Nanobody substitutions against a DUF6504 protein

The target is a DUF6504 domain-containing protein from a Microbacteriaceae bacterium.

Target sequence: MGRIDEAVAVLVDHEGAPTLFRWREKDYQVSSRPVRWFARAEWWAGERAHRGIGSGVLEVEMWRFLATADGSKTSFELLHNSAANSWKLLRRFE

Starting nanobody, numbered sequentially along its chain: QVQLQESGGGLVQAGGSLRLSCATSTHSLSDYVMAWFRQAPGKEREFVAVLGWSGTYKDYANSVKNRFTISRDNAKNTVYLQMNSLKPEDTAVYYCAANGGGQFSIRGGYFENWGQGTQVTVSS

A model of the two together, with the target as the first chain:
């Protein structure tokens, strides 16, 4: 129910859209067209402390999609930090 | 750090079949997303097939769909690419690639571990 904030391994297609991710030893196959949007990151919320002075506003790539593991469909929200080439699972919906 | 070795390439007539193998002695390939890429002379390396960590998820480039099959034999620690109904345009060096954990993408061929490649030549 609450916020998840865990690093995940994500496989993307040639356009950068998620197709598969692994979370807590399960493989989740994306089963809907992922929706992407960009959000302004709180630049103090992550890796901000190691960046130089004068950097612009950071935007993070957000993704929402349905994915299945073991036959169950669930909606997930992922964050992609392209500068660090890292992904986090932020939310799981019913 | 995974040392990947491809084999099974060669010369084949159009319409024929080949099976490529990708193996390692250093790591368990069941912990990796495995992929095949190919590069024809003068062209960019292109995606061919991918196999997810558990071996259940598979996907293919449109140009090879229904002709190529990716699979893994965990007992032999080997990933295969079965190539059927081969065409001259399938001629390329085929590369095996692996990525185990962390964050990664196959966009632009950015896998961390690559084999040296095996040549496939399809004559008409």

All structures and binding effects here are computed and would need confirming by experiment.

Design 1 makes S30N, G100S, F104L and Y110F in the starting binder. Of the old residues only F104, in CDR3, reaches the target, grazing its A9, V10 and N85. The combined change is predicted to help binding and becomes the incumbent. L104 now forms backbone hydrogen bonds with target V10 and V12 and rests on L11. N30, in CDR1, makes a backbone hydrogen bond to target R22, F110 meets target N85, and S100 stays unengaged. Pairing with the target strand plausibly helps, though no substitution is isolated.

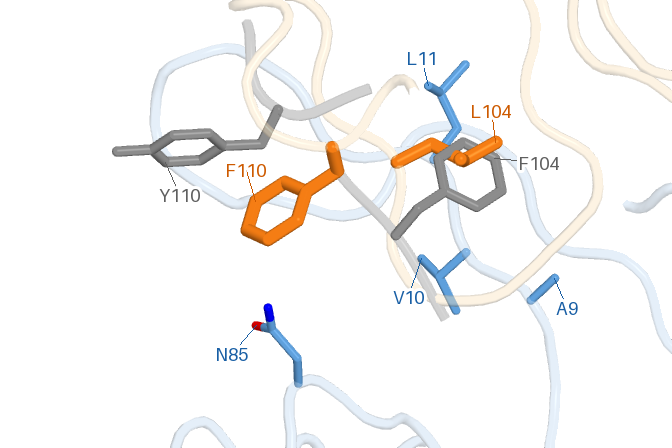
F104L and Y110F, old side chains gray and new ones orange, with target A9, V10, L11 and N85 in blue. Only one of the repeated predictions is pictured each time, with dashes for its possible hydrogen bonds; some don't hold up in repeat predictions, and the text doesn't count them.

Design 2 makes L104G, S105I, I106Y and F110L in CDR3. L104 and I106 bond to the target strand's backbone, S105 skims that strand, and F110 touches target N85. Predicted binding outlook: likely neutral, so the incumbent stays. Those backbone bonds vanish, G104 only brushes target W87, and Y106 takes over the contact with target N85. The contacts do not explain why these losses cost so little.

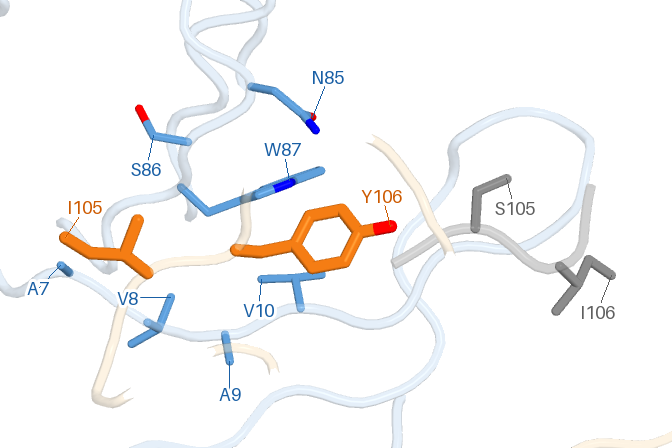
I106Y and S105I near target A9, V10, N85 and W87, with the old binder overlaid on the new pose.

Design 3 makes Q103H in CDR3, where the glutamine hydrogen-bonds to target H80 and lies against W87. Q103H is expected to strengthen the complex greatly, and it is carried forward. The histidine sits against target V12, N85 and W87 and hydrogen-bonds to W87. Its flat, polar ring probably suits this site by combining packing with hydrogen bonding.

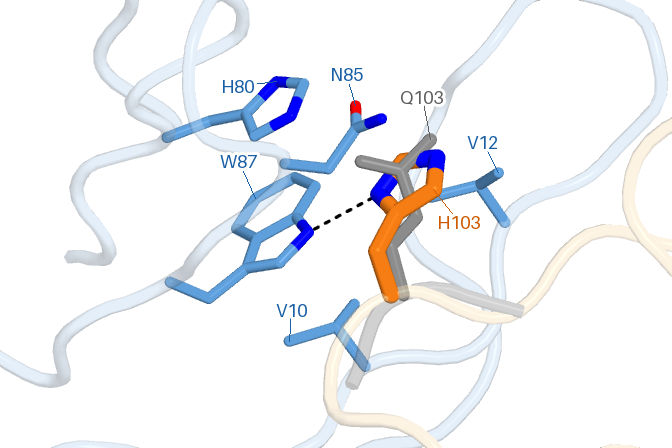
Q103H with target V12, H80, N85 and W87.

Design 4 makes N30D and R107N. N30 has a backbone hydrogen bond to target R22, while R107, in CDR3, leans on target H14 and bonds to its backbone. The change hurts predicted binding and is dropped. D30 keeps its bond, but N107 only touches target H14, and L104 loses its packing against target V10. Asparagine may be too short to reproduce the arginine's bond, although D30 could also contribute.

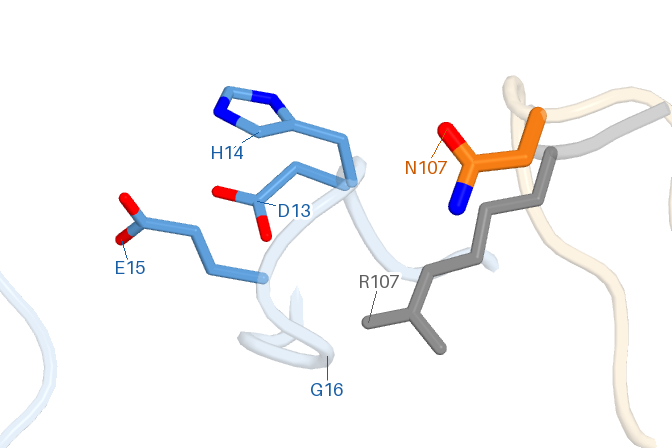
R107N with target D13, H14 and E15.

Design 5 makes S54F, L104I, I106N and R107K. S54, in CDR2, hydrogen-bonds to target D27, and the others bond to the target backbone at V10, V12 and H14. The computed outlook for binding is likely negative, and the incumbent stands. The binder shifts, with F54 lying across target R22 and E25 to D27, while the substituted CDR3 residues lose their bonds and H103 loses its bond to target W87. The added CDR2 packing apparently cannot make up for a loosened CDR3.

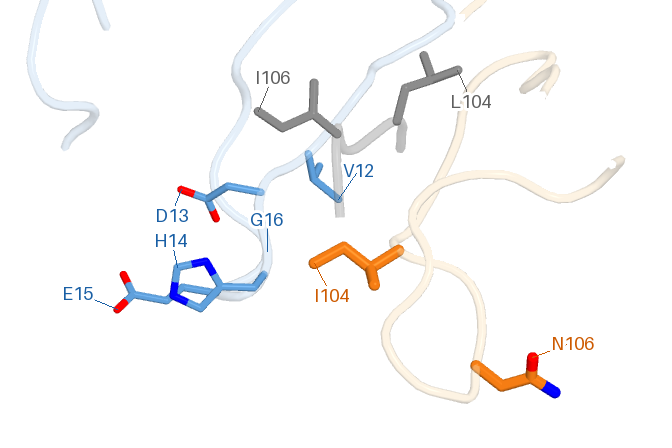
L104I and I106N near target V12, D13 and H14, with the old binder overlaid on the new pose.

Design 6 makes N30D, S54R, L104P and S105D. N30 and S54 bond to target R22 and D27 respectively, L104 pairs with the target strand, and S105 skims it. This set is expected to weaken the complex severely and is discarded. R54 forms a salt bridge with target D27 but sits near the positive target R22. P104, lacking an amide hydrogen, loses the bond to target V10. D105 meets target V12, while H103 loses that contact and its bond to target W87. Charge repulsion and broken pairing are both plausible causes.

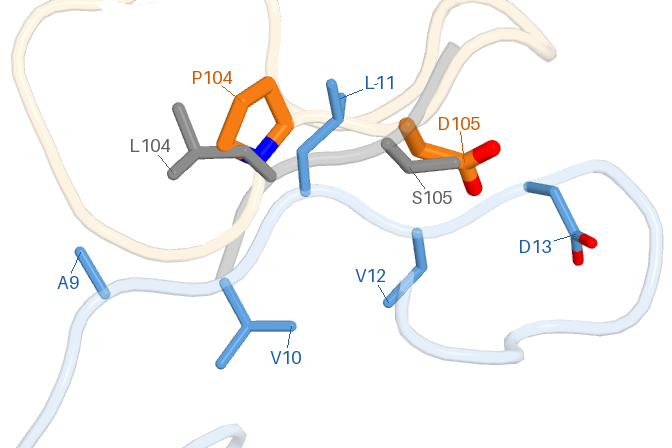
L104P and S105D along target A9 to D13.

Design 7 makes G102P, S105T and I106T in CDR3. G102 and I106 pair with the backbone of target V10 and V12 respectively, and S105 makes only light contact. The change hurts binding in the model and is not kept. Both pairings disappear, and the new residues merely graze the target. Proline cannot donate a backbone hydrogen bond and restricts the loop's shape, which may pull CDR3 off the strand.

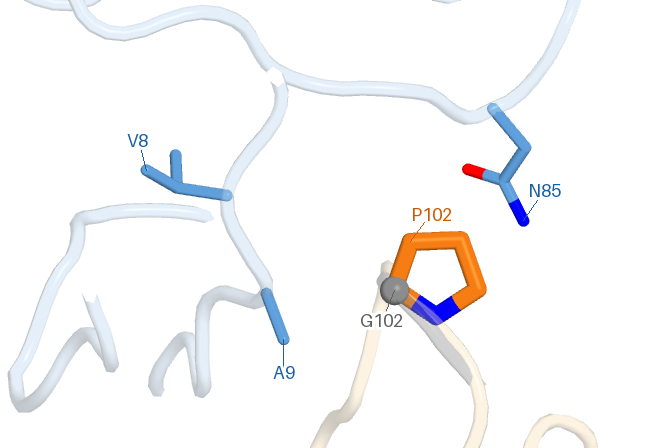
G102P with target V8, A9 and N85.

Design 8 makes G52F and W53K in CDR2. G52 brushes target L20, and W53 covers target A9, L20, F21, R22 and D27. Predicted binding outlook: strongly negative, so the incumbent stays. The binder cannot be placed reliably, leaving its contacts unknown. Lysine presumably lacks the broad ring this patch favors, and phenylalanine may crowd the loop.

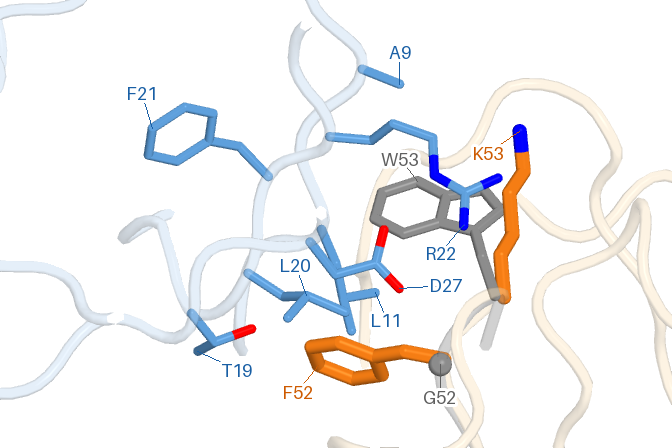
W53K and G52F, overlaid on the incumbent's pose, with target A9, L20, F21, R22 and D27.

Design 9 makes S54Y and I106T. S54 bonds to target D27, while I106 pairs with target V12 and touches D13 and H14. The pair is expected to weaken the complex greatly and is dropped. Y54 spreads over target R22 and E25 to D27, the binder shifts, and T106 disengages. The resemblance to design 5 suggests that a ring at binder position 54 displaces the binder, though both designs also put a polar residue at 106.

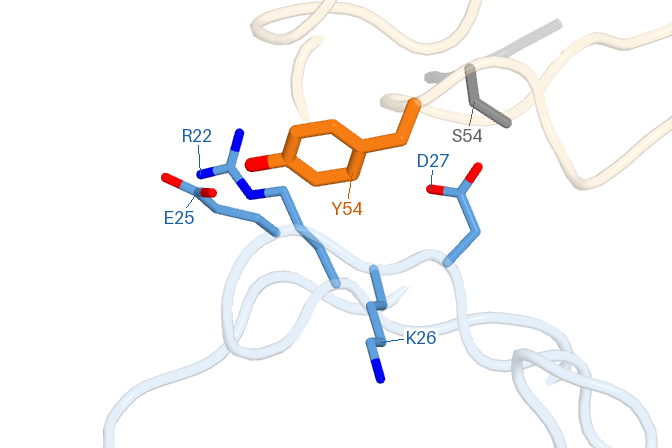
S54Y with target R22, E25, K26 and D27.

Design 10 makes W53D alone, replacing the ring that covers target A9, L20, F21, R22 and D27. The change badly hurts predicted binding and is rejected. No dependable model of the complex emerges. A small acid would give up the nonpolar packing and might repel target D27. Together with design 8, this points to W53 as an anchor.

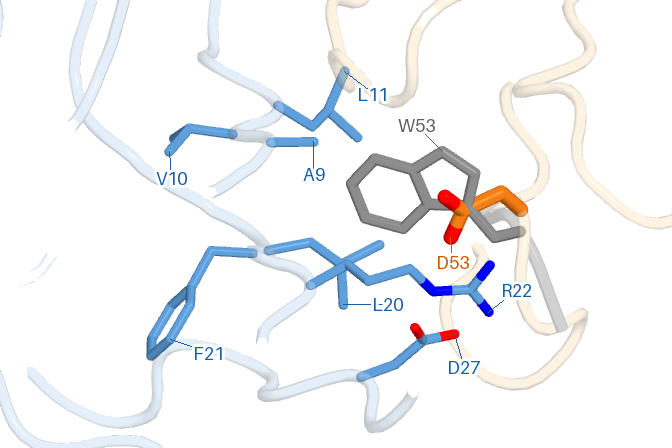
W53D, overlaid on the incumbent's pose, with target A9, L20, F21, R22 and D27.

Design 11 makes T56K, N99A and I106Y. T56 in CDR2 and N99 in CDR3 have no lasting contacts, while I106 pairs with target V12 and touches D13 and H14. The modelled outlook for binding is likely positive, and this becomes the incumbent. Y106 lies against target L11, D13 and H14, though without the bond to V12. Its larger surface may explain the gain, but K56 and A99, still unengaged, could act indirectly.

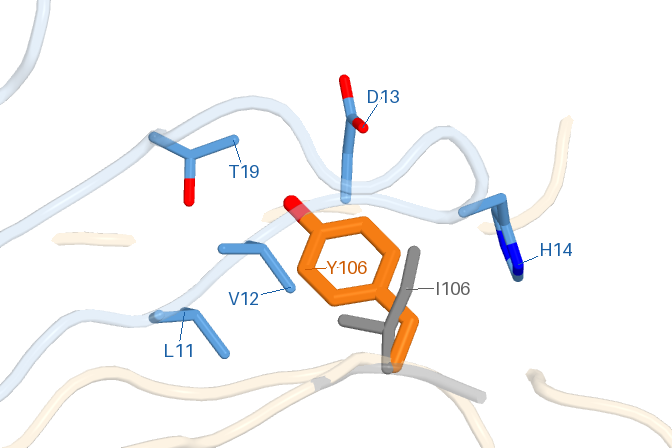
I106Y with target L11, V12, D13 and H14.

Design 12 makes Y106F, R107L and F110H. Y106 covers target L11, D13 and H14, while R107 and F110 now only graze target H14 and N85 respectively. These substitutions are expected to weaken the complex and are set aside. F106 keeps the packing and pairs with target V12, L107 rests on target H14, and H110 on target N85. These fuller contacts do not account for the result.

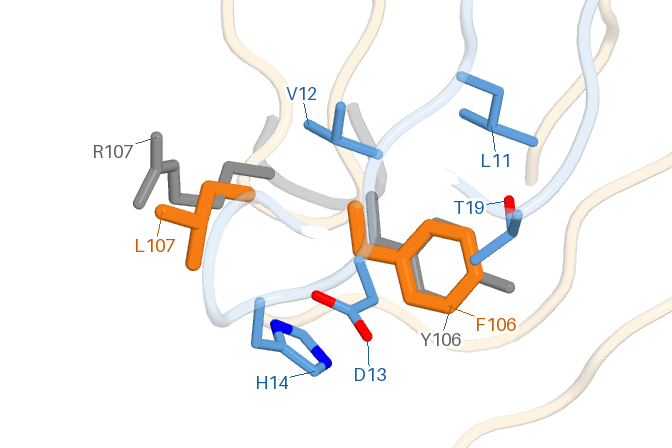
Y106F and R107L with target L11, V12, D13 and H14.

Design 13 makes G101M and H103Q in CDR3. G101 skims target A9, and H103 sits against target V12, N85 and W87. The change is computed to hurt binding severely, so the incumbent remains. M101 adds no contact, and Q103 retains only target N85, losing the hydrogen bond to W87. Given design 3, losing the histidine is the likely cause, though methionine may also constrain the loop.

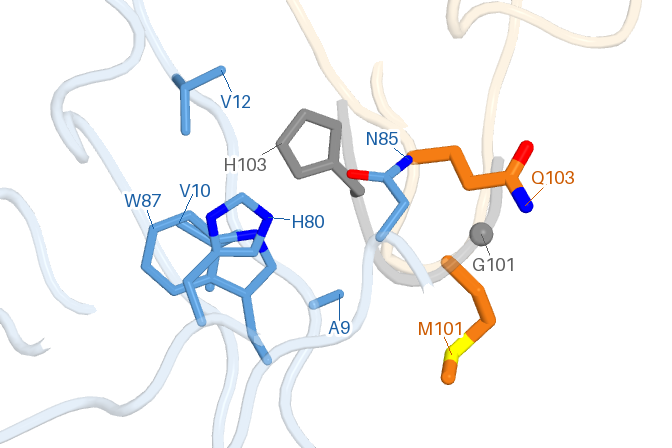
H103Q and G101M with target A9, V12, N85 and W87.

Design 14 makes Y57G, G102Y, L104K and F110R. Y57, in CDR2, lies on target L11, T19, L20 and Q29, G102 and L104 pair with the target strand, and F110 brushes target N85. Predicted binding outlook: strongly negative, and nothing is carried forward. The modelled complex is too uncertain to interpret. Removing the Y57 ring and putting a charge beside target L11 probably undermine the nonpolar center of the interface.

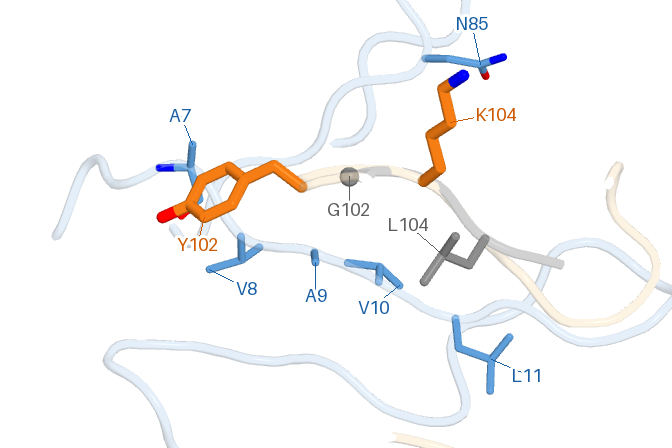
L104K and G102Y, overlaid on the incumbent's pose, with target A9, V10, L11 and N85.

Design 15 makes Y57F and E112Q. Y57 covers target L11, T19, L20 and Q29, and E112, in CDR3, has no persistent contact. The pair is expected to strengthen the complex and becomes the incumbent. F57 keeps the same neighbors, Q112 stays unengaged, and Y106 adds packing against target V12. Shedding the hydroxyl may suit the target's leucines, or removing a negative charge may help indirectly; the contacts cannot separate these explanations.

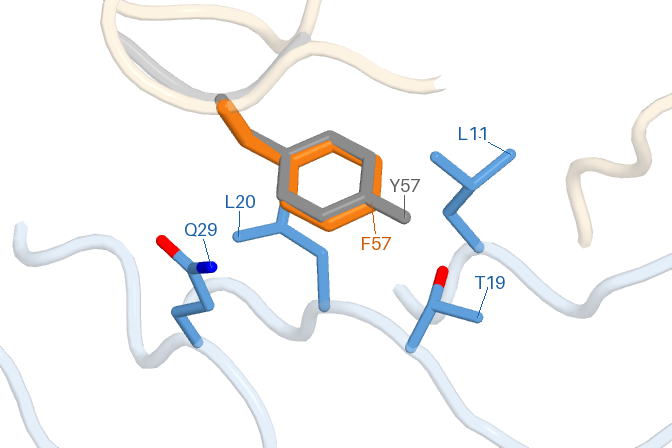
Y57F with target L11, T19, L20 and Q29.

Design 16 makes G102D, H103F and L104F. G102 and L104 pair with the target strand, and H103 hydrogen-bonds to target W87. The change sharply hurts predicted binding and is dropped. Strand pairing survives, D102 meets target A9, and F103 keeps the histidine's packing but cannot make its hydrogen bond. That loss fits designs 3 and 13, although the new charge at 102 or the bulk at 104 may share the blame.

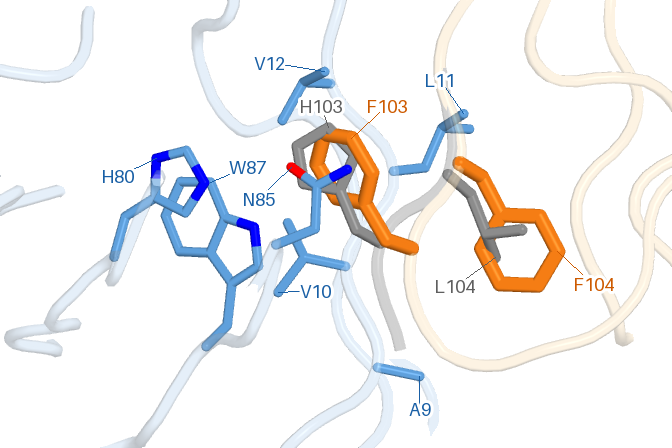
H103F and L104F with target V10, L11, V12, N85 and W87.

Design 15 is the best overall, with a confidently modelled interface and far better predicted binding than the start. It carries S30N, T56K, Y57F, N99A, G100S, Q103H, F104L, I106Y, Y110F and E112Q.

Final sequence: QVQLQESGGGLVQAGGSLRLSCATSTHSLNDYVMAWFRQAPGKEREFVAVLGWSGKFKDYANSVKNRFTISRDNAKNTVYLQMNSLKPEDTAVYYCAAASGGHLSYRGGFFQNWGQGTQVTVSS

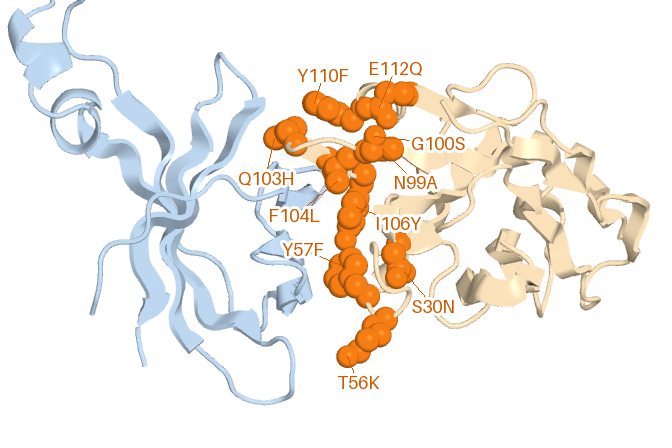
The final complex, target pale blue and binder pale orange, with side chains that differ from the start as orange spheres.

The predictions favor a binder whose CDR3 pairs with the target backbone at V10 and V12, using glycine at 102, leucine at 104 and a large, mostly nonpolar side chain such as tyrosine at 106. The clearest preferences are histidine at 103, which both contacts and hydrogen-bonds to target W87, and tryptophan at 53, over the target patch around L20, F21 and R22. With less direct evidence, they also favor phenylalanine at 57 against target L11 and L20, a small hydrogen-bonding serine at 54 beside target D27, and arginine at 107 reaching target H14. They argue against a charged residue at binder position 53 and, judging from combined substitutions, against bulky residues at 54, proline at 102 or 104, and small polar residues at 106.